# A nanobody against the helical face of a DUF2110 family protein

How do you grip a surface where greasy side chains sit among charged ones? Covering hydrocarbon usually pays, while taking water away from a charge costs energy, and this largely helical site on a DUF2110 family protein from Thermoproteota presents both.

Here is the target: MARRVSHKVKLYTVLGDYVAIEVEAGTSIELLRKIQKVLNKGGEDVEDSIRMIQHFDVFYSLMCRKFKDFLTPKKNISELLRGNVLVDKIKLAKRDDEKVVVIVFDKSLNKDLIEKALTELGYEVIL

And here is our starting nanobody: QLQLQESGPGLVKPSETLSLTCTVSGGSISDSDYLWGWIRQPPGKGLEWIGDIYDGEITSYNPSLENRVTISVDTSKNQFSLKLSSVTAADTAVYYCARLRIRLWRLDLDDVRGQGTLVTVSS

The predicted pose of the binder on its target:
């Protein structure tokens, strides 16, 4: 019952070859922390992404009112200089009353790397 | 000048409900530029966000606590409150109420917090 094989993650590319995933909001925080640990990447960008997801209804409302497509998490300057960034931006969306998060990864992270990490963590990757 | 003051019992028995109130003076909890929230610091540990309320209506809770947490507002008294149910020794901490800015939402950079109140969970 605790196996995560049934947790589906849609994997695709957006805007000029950035790698993105779409995942249910309720599992997205755990996913981010697991990927952060496996890839040894991300700091303030991950924590700020998590805070935005934890405030889903607030930020979703703001995105809709301001006609914003993506939210850019804060990034620590020293982490940026060391290339220690996991998340480029996120989008909060609703699909059939399900809260969904799109996570756009930093440009340094390719599709094969992300797919391998998700598979090792037990996610079912859907292309 | 905006001031936040925590009030409530400093000692709570295990399995009971921790209840705190924050009284806001020098500003309005109805100000839509801000969220009003609770953070805590267990002994020897870092700050932990509990939850907050936006626009008197939209609550957001730390997922690790969300089953036990309720934040509410009383606009007529310019107060907001925390209830944390089914407490254990792990809930012993200094509890702060805070104003959070949505555009600069970072706990470390928000200078507007209450003084903090120690709540001990003990038999």
């Amino acid at each position: 019952m605790a196996r995560r094989v049934s947790h589906k993650v849609k994997l695709y590319t957006v805007l000029g070859d950035y790698v993105a995933i779409e995942v249910e909001a309720g599992t997205s925080i755990e996913l981010l922390r697991k990927i952060q640990k496996v890839l040894n990447k991300g700091g303030e960008d991950v924590e700020d992404s998590i805070r935005m997801i934890q405030h889903f209804d607030v930020f979703y409302s703001l995105m809709c009112r301001k006609f914003k497509d993506f939210l850019t998490p804060k990034k620590n300057i020293s982490e940026l200089l060391r290339g220690n960034v996991l998340v480029d931006k996120i989008k909060l969306a609703k699909r059939d009353d399900e809260k969904v998060v799109v996570i756009v990864f930093d440009k340094s992270l390719n599709k094969d790397l992300i797919e391998k990490a998700l598979t090792e963590l037990g996610y079912e990757v859907i292309l | 000048q905006l001031q936040l003051q925590e009030s409530g019992p400093g000692l709570v028995k295990p399995s009971e409900t921790l209840s705190l109130t924050c009284t806001v003076s020098g500003g309005s909890i109805s100000d839509s530029d801000y969220l009003w929230g609770w953070i805590r610091q267990p002994p020897g540990k870092g700050l932990e966000w509990i939850g907050d309320i936006y626009d008197g209506e939209i609550t957001s809770y730390n997922p690790s606590l969300e089953n036990r947490v309720t934040i509410s507002v009383d606009t007529s008294k310019n107060q907001f409150s925390l209830k944390l149910s089914s407490v254990t020794a792990a809930d012993t901490a200094v509890y702060y109420c805070a104003r959070l800015r949505i555009r600069l939402w970072r706990l470390d950079l928000d200078d507007v917090r209450g003084q903090g109140t120690l709540v001990t969970v003990s038999s």

Numbering runs sequentially along each chain, with no antibody scheme. Every structure and every effect on binding here is a computed prediction, and nothing is measured.

At the start, the binder's framework residue Trp49 and CDR2 residues Asp52 and Ser60 surround target His55. Nearby, binder Tyr54 and Ile58 meet target Val58. In CDR3, Ile102 touches target Phe59 and Leu62, Trp105 lies against target Arg51 and His55, and Arg106 pairs with target Glu44. Each step mutates the current lead, our best design so far.

## CDR1 and CDR2 beside the target's His55 and Val58

We begin with L35E/Y54T, which ranks far below the starting design for predicted binding. Leu35 in CDR1 originally grazes target His55, and Tyr54 rests on target Val58. The variant cannot be placed reliably, and either the new charge or the missing ring could be responsible. We keep the start.

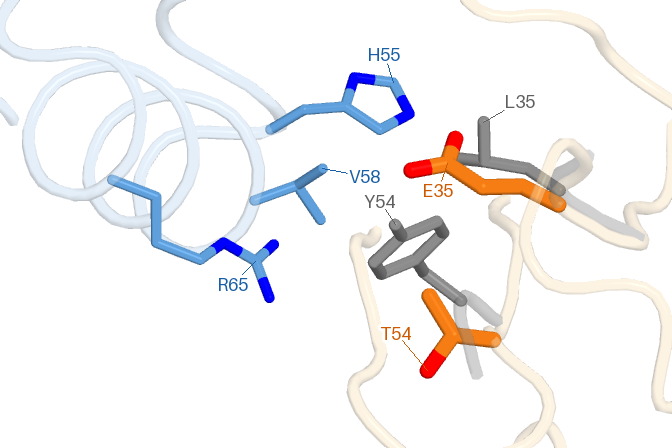
L35E/Y54T is laid onto the earlier pose near target His55, Val58 and Arg65, with old side chains gray, new ones orange and target residues blue. Throughout, dashed lines are the polar contacts of just the one model drawn; only those that persist from model to model count as bonds in the text.

For Y54F, the predicted outcome is a gain of affinity. The ring still meets target Val58, and elsewhere binder Arg106 gains a salt bridge to target Asp48. Plausibly, a ring without a hydroxyl better suits its nonpolar neighbor. This becomes the current lead.

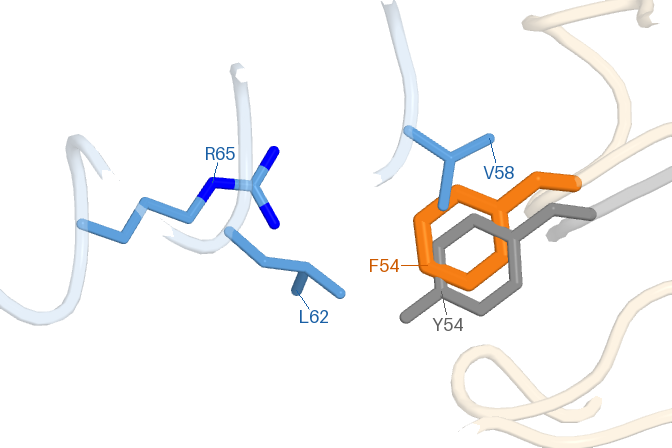
Y54F appears with target Val58, Leu62 and Arg65.

## CDR3 along the helix

Next comes I102V/W105K, and the computed verdict is a severely impaired binder. In the current lead, Ile102 touches target Phe59, while Trp105 now lies among target Leu62, Met63, Lys66, Lys68 and Leu71. Both mutations remove nonpolar surface, but with no dependable pose we cannot divide the blame.

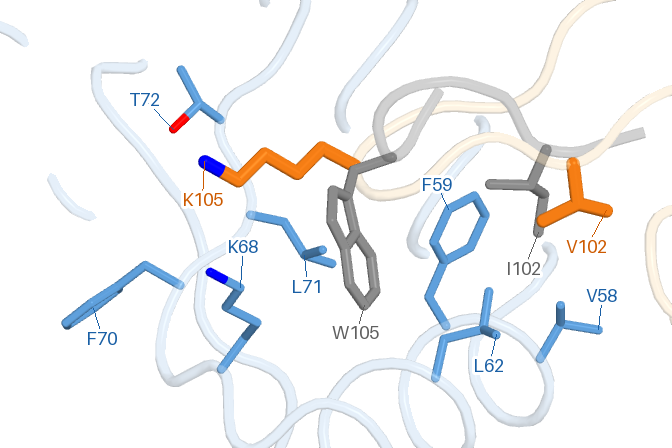
I102V/W105K is shown with target residues including Phe59, Leu62, Lys68 and Leu71.

## CDR2 around Ser60

Once S60V is introduced, the binder is expected to hold the target far more loosely. Ser60 sits against target His55, and the valine variant has no convincing placement. I would infer that this spot has little room for a branched side chain, or prefers a polar one.

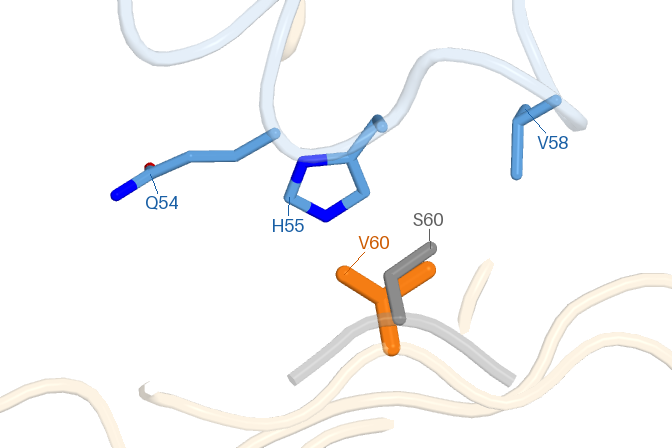
S60V sits beside target Gln54, His55 and Val58.

Benchmarked against the current lead, I58F/S60E ranks far lower for predicted binding. Ile58 normally contacts target Asp57 and Val58, beside the serine on target His55. Two larger side chains may crowd this patch, though the new geometry is uncertain and neither mutation is isolated.

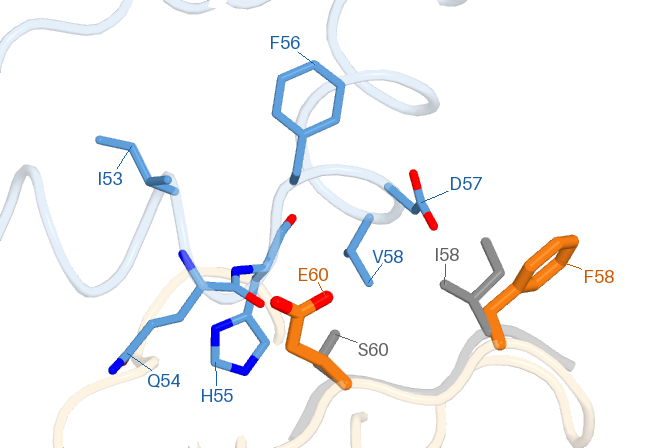
I58F/S60E is overlaid on the earlier pose near target His55, Asp57 and Val58.

## CDR2 and CDR3 together

For F54Y/W105K, the prediction is a large loss of affinity. The hydroxyl returns beside target Val58, and lysine replaces the indole lying between target Leu62 and Leu71. No reliable pose emerges. We already know tyrosine ranks below phenylalanine, so lysine's share is unclear.

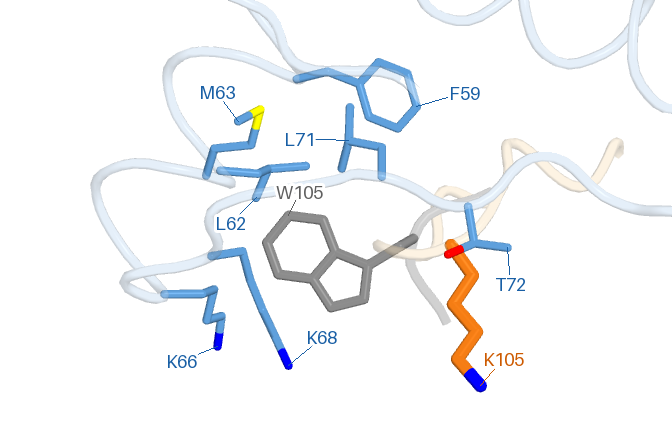
The W105K mutation appears with target Leu62, Met63, Lys66, Lys68 and Leu71.

The modelled verdict on S60D/L107V is a much weaker binder. In the current lead, both residues touch target His55, and Leu107 in CDR3 also reaches target Phe59. The variant's contacts are unresolved, so the added charge, the shorter hydrophobe or both could matter.

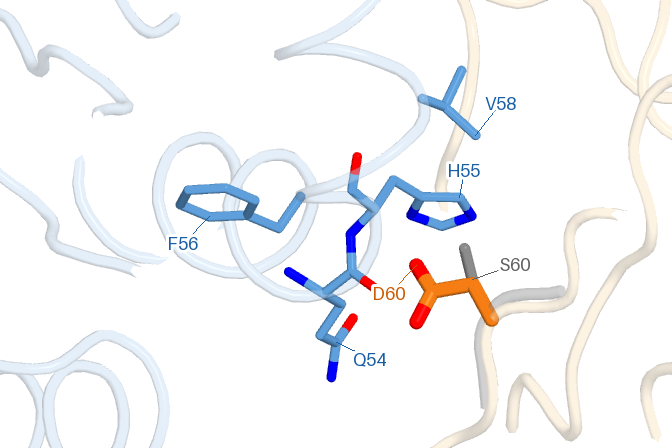
S60D is laid onto the earlier pose beside target Gln54, His55, Phe56 and Val58.

With F54Y/W105V in place, predicted binding is far looser. Valine is nonpolar, but probably too small to reach from target Leu62 to Leu71 as tryptophan does. That remains an inference, since the pose is uncertain and tyrosine also returns beside target Val58. The current lead still carries only Y54F.

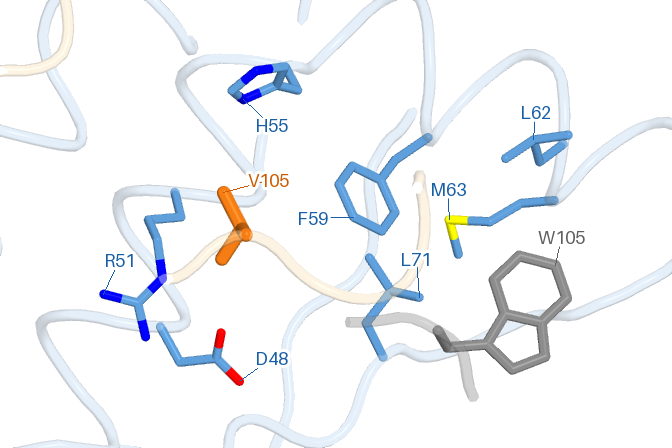
W105V is overlaid on the earlier pose, with target residues including Phe59, Leu62, Met63 and Leu71.

## The CDR3 loop and its neighbors

Set against the current lead, L100G/L104D ranks higher for predicted binding. Neither position holds a consistent target contact before or after, and binder Arg106 loses its salt bridge to target Asp48. The contacts do not explain the gain. Perhaps glycine lets the loop settle differently, or aspartate suits an exposed position. We carry both forward in the new lead.

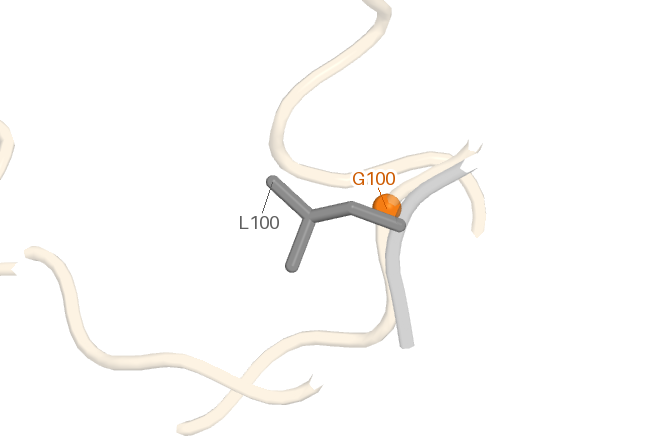
L100G is shown with no target residue close enough to draw.

For W105K/R106I, the predicted outcome is a steep loss of affinity. In the current lead, Trp105 also covers target Phe59, while Arg106 hydrogen bonds to the backbone of target Thr72 and leans on target Lys74. The variant lacks both the indole and that side-chain donor, and it yields no trustworthy pose.

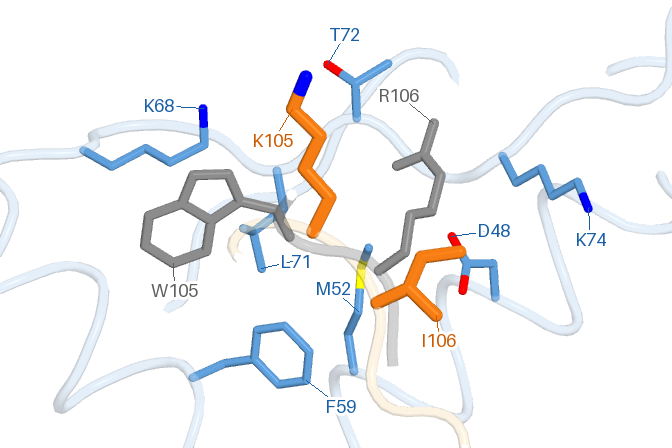
W105K/R106I is laid onto the earlier pose near target Phe59, Leu71, Thr72 and Lys74.

Now take R106Q, where the computed verdict is a roughly equivalent binder. Glutamine keeps the hydrogen bond to the target's Thr72 backbone and the contact with its Lys74. This suggests that a long hydrogen-bond donor suffices, even without a charge. The current lead keeps arginine.

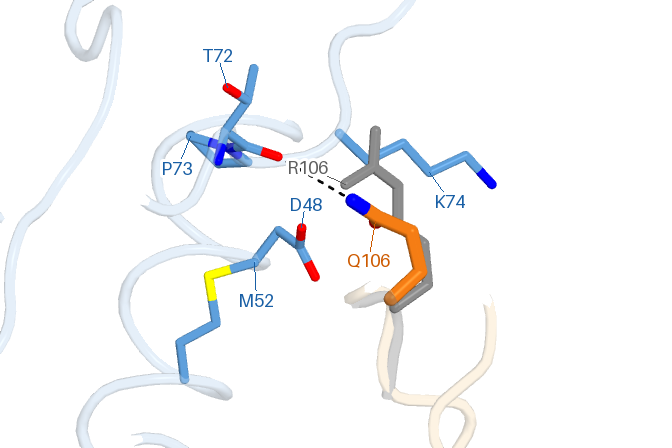
R106Q appears with target Asp48, Thr72, Pro73 and Lys74.

Once L107F/L109F is introduced, the binder is predicted to bind more loosely. Phe107 retains target His55 and Phe59 and adds target Arg51, but Phe109 loses the leucine's contact with that arginine. Binder Ile102 shifts from target Phe59 to Leu62, and binder Arg106 regains its bridge to target Asp48. The bulkier pair seems to rearrange the loop, and we keep both leucines.

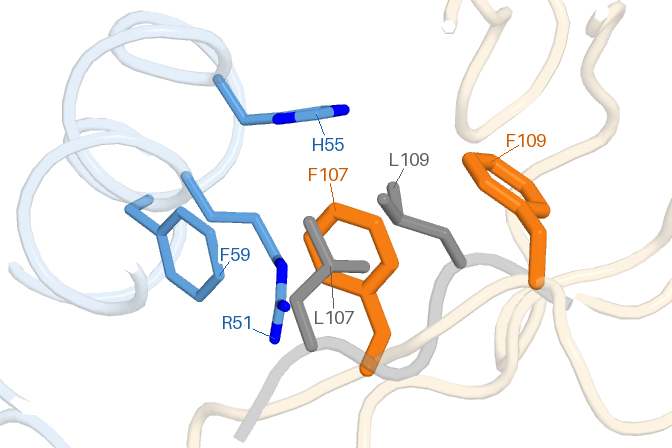
L107F/L109F is shown with target Arg51, His55 and Phe59.

Compared with the current lead, W105K alone ranks far lower for modelled binding. Tryptophan touches target Phe59, Leu62, Met63, Lys66, Lys68 and Leu71, whereas lysine keeps only Leu71. Binder Ile102 picks up target Leu62, without making up the difference. Here the effect is isolated: a thin, charged chain presumably cannot replace a broad ring, especially beside the target's own lysines.

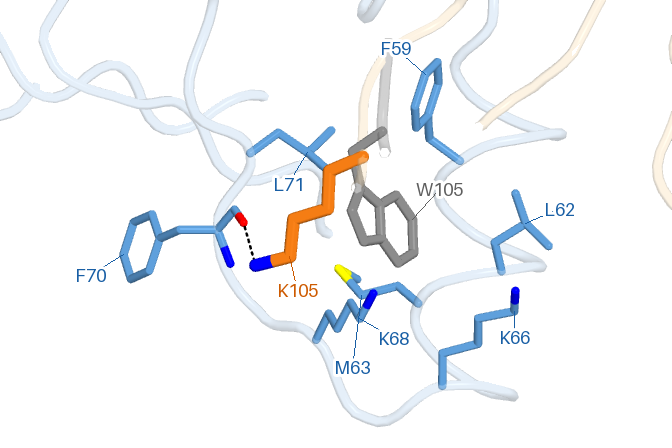
W105K is drawn among target Phe59, Leu62, Met63, Lys66, Lys68 and Leu71.

## Contacts along the target from Arg51 to Val58

For L35K, the prediction is a large drop in affinity. This CDR1 leucine only brushes target His55, and the variant cannot be confidently placed, so contacts explain little. Together with the earlier glutamate variant, it hints that charge is unwelcome here, perhaps because leucine supports the binder's own loops.

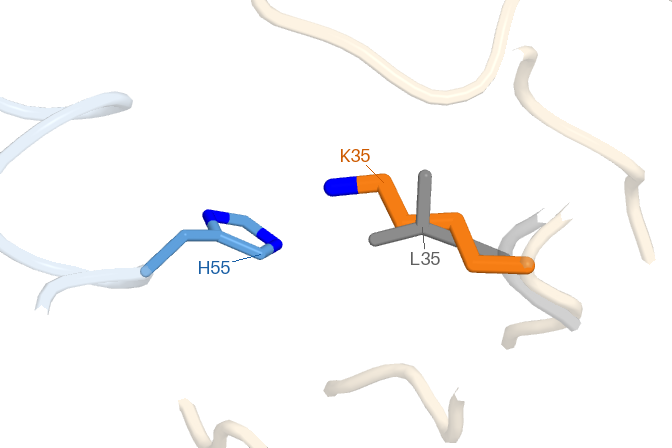
L35K is overlaid on the earlier pose beside target His55.

The computed verdict on L109G is a badly impaired binder. Glycine gives up the contact with target Arg51, and binder Trp105 loses target Met63 and Leu71. New contacts do not compensate: binder Leu35 reaches target Val58, binder Ile102 reaches target Leu62, and binder Asp55 forms a salt bridge with target Arg65. Leu109 may therefore help position CDR3.

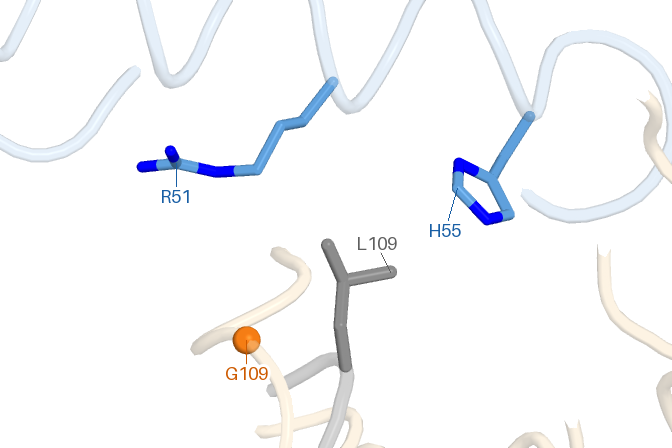
L109G appears with target Arg51 and His55.

With I58E in place, the binder is expected to bind far more loosely. This CDR2 isoleucine lies against target Asp57 and Val58, and glutamate gives no dependable pose. A likely reason is that it brings a carboxylate next to both a like charge and a hydrophobe. The current lead stands.

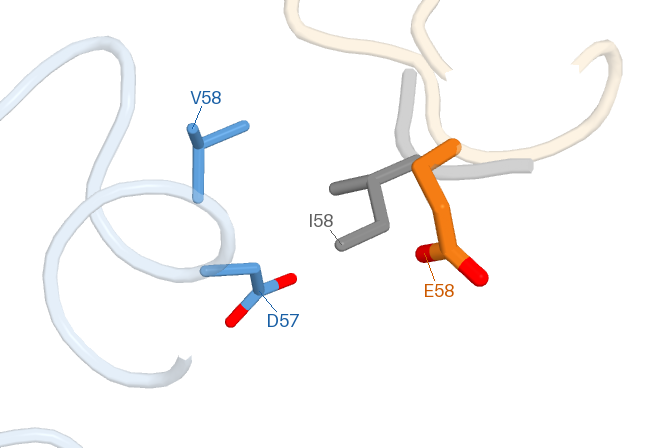
I58E is shown with target Asp57 and Val58.

## What this surface wants

The best design carries Y54F/L100G/L104D and ranks far above the start for predicted binding, with a moderately confident interface.

Its sequence is: QLQLQESGPGLVKPSETLSLTCTVSGGSISDSDYLWGWIRQPPGKGLEWIGDIFDGEITSYNPSLENRVTISVDTSKNQFSLKLSSVTAADTAVYYCARGRIRDWRLDLDDVRGQGTLVTVSS

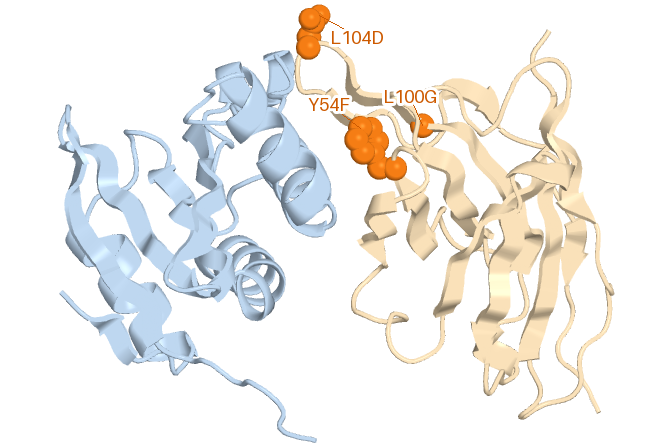
The whole final complex shows the target in pale blue, the binder in pale orange and the side chains that differ from the start as orange spheres.

In CDR3, the predictions favor a broad aromatic, Trp105, across the target patch around Phe59, Leu62 and Leu71. Ile102 and Leu107 add contacts with target Phe59, and Leu109 meets target Arg51. Binder position 106 takes arginine or glutamine as a donor to the target's Thr72 backbone. Binder Gly100 and Asp104 are favored as a pair.

In CDR2, they favor nonpolar Phe54 and Ile58 over target Val58, and small, polar Ser60 against target His55. Binder Trp49 and Asp52 also contact that histidine, though no step tests them.

The predictions argue against charge at binder positions 35 and 58, lysine at 105, enlarging Ser60 and stripping the side chain from Leu109. Extra salt bridges are a poor guide, since they appear in both better and worse variants. What the models favor is well-fitted nonpolar contact, with hydrogen bonds where the target offers a partner.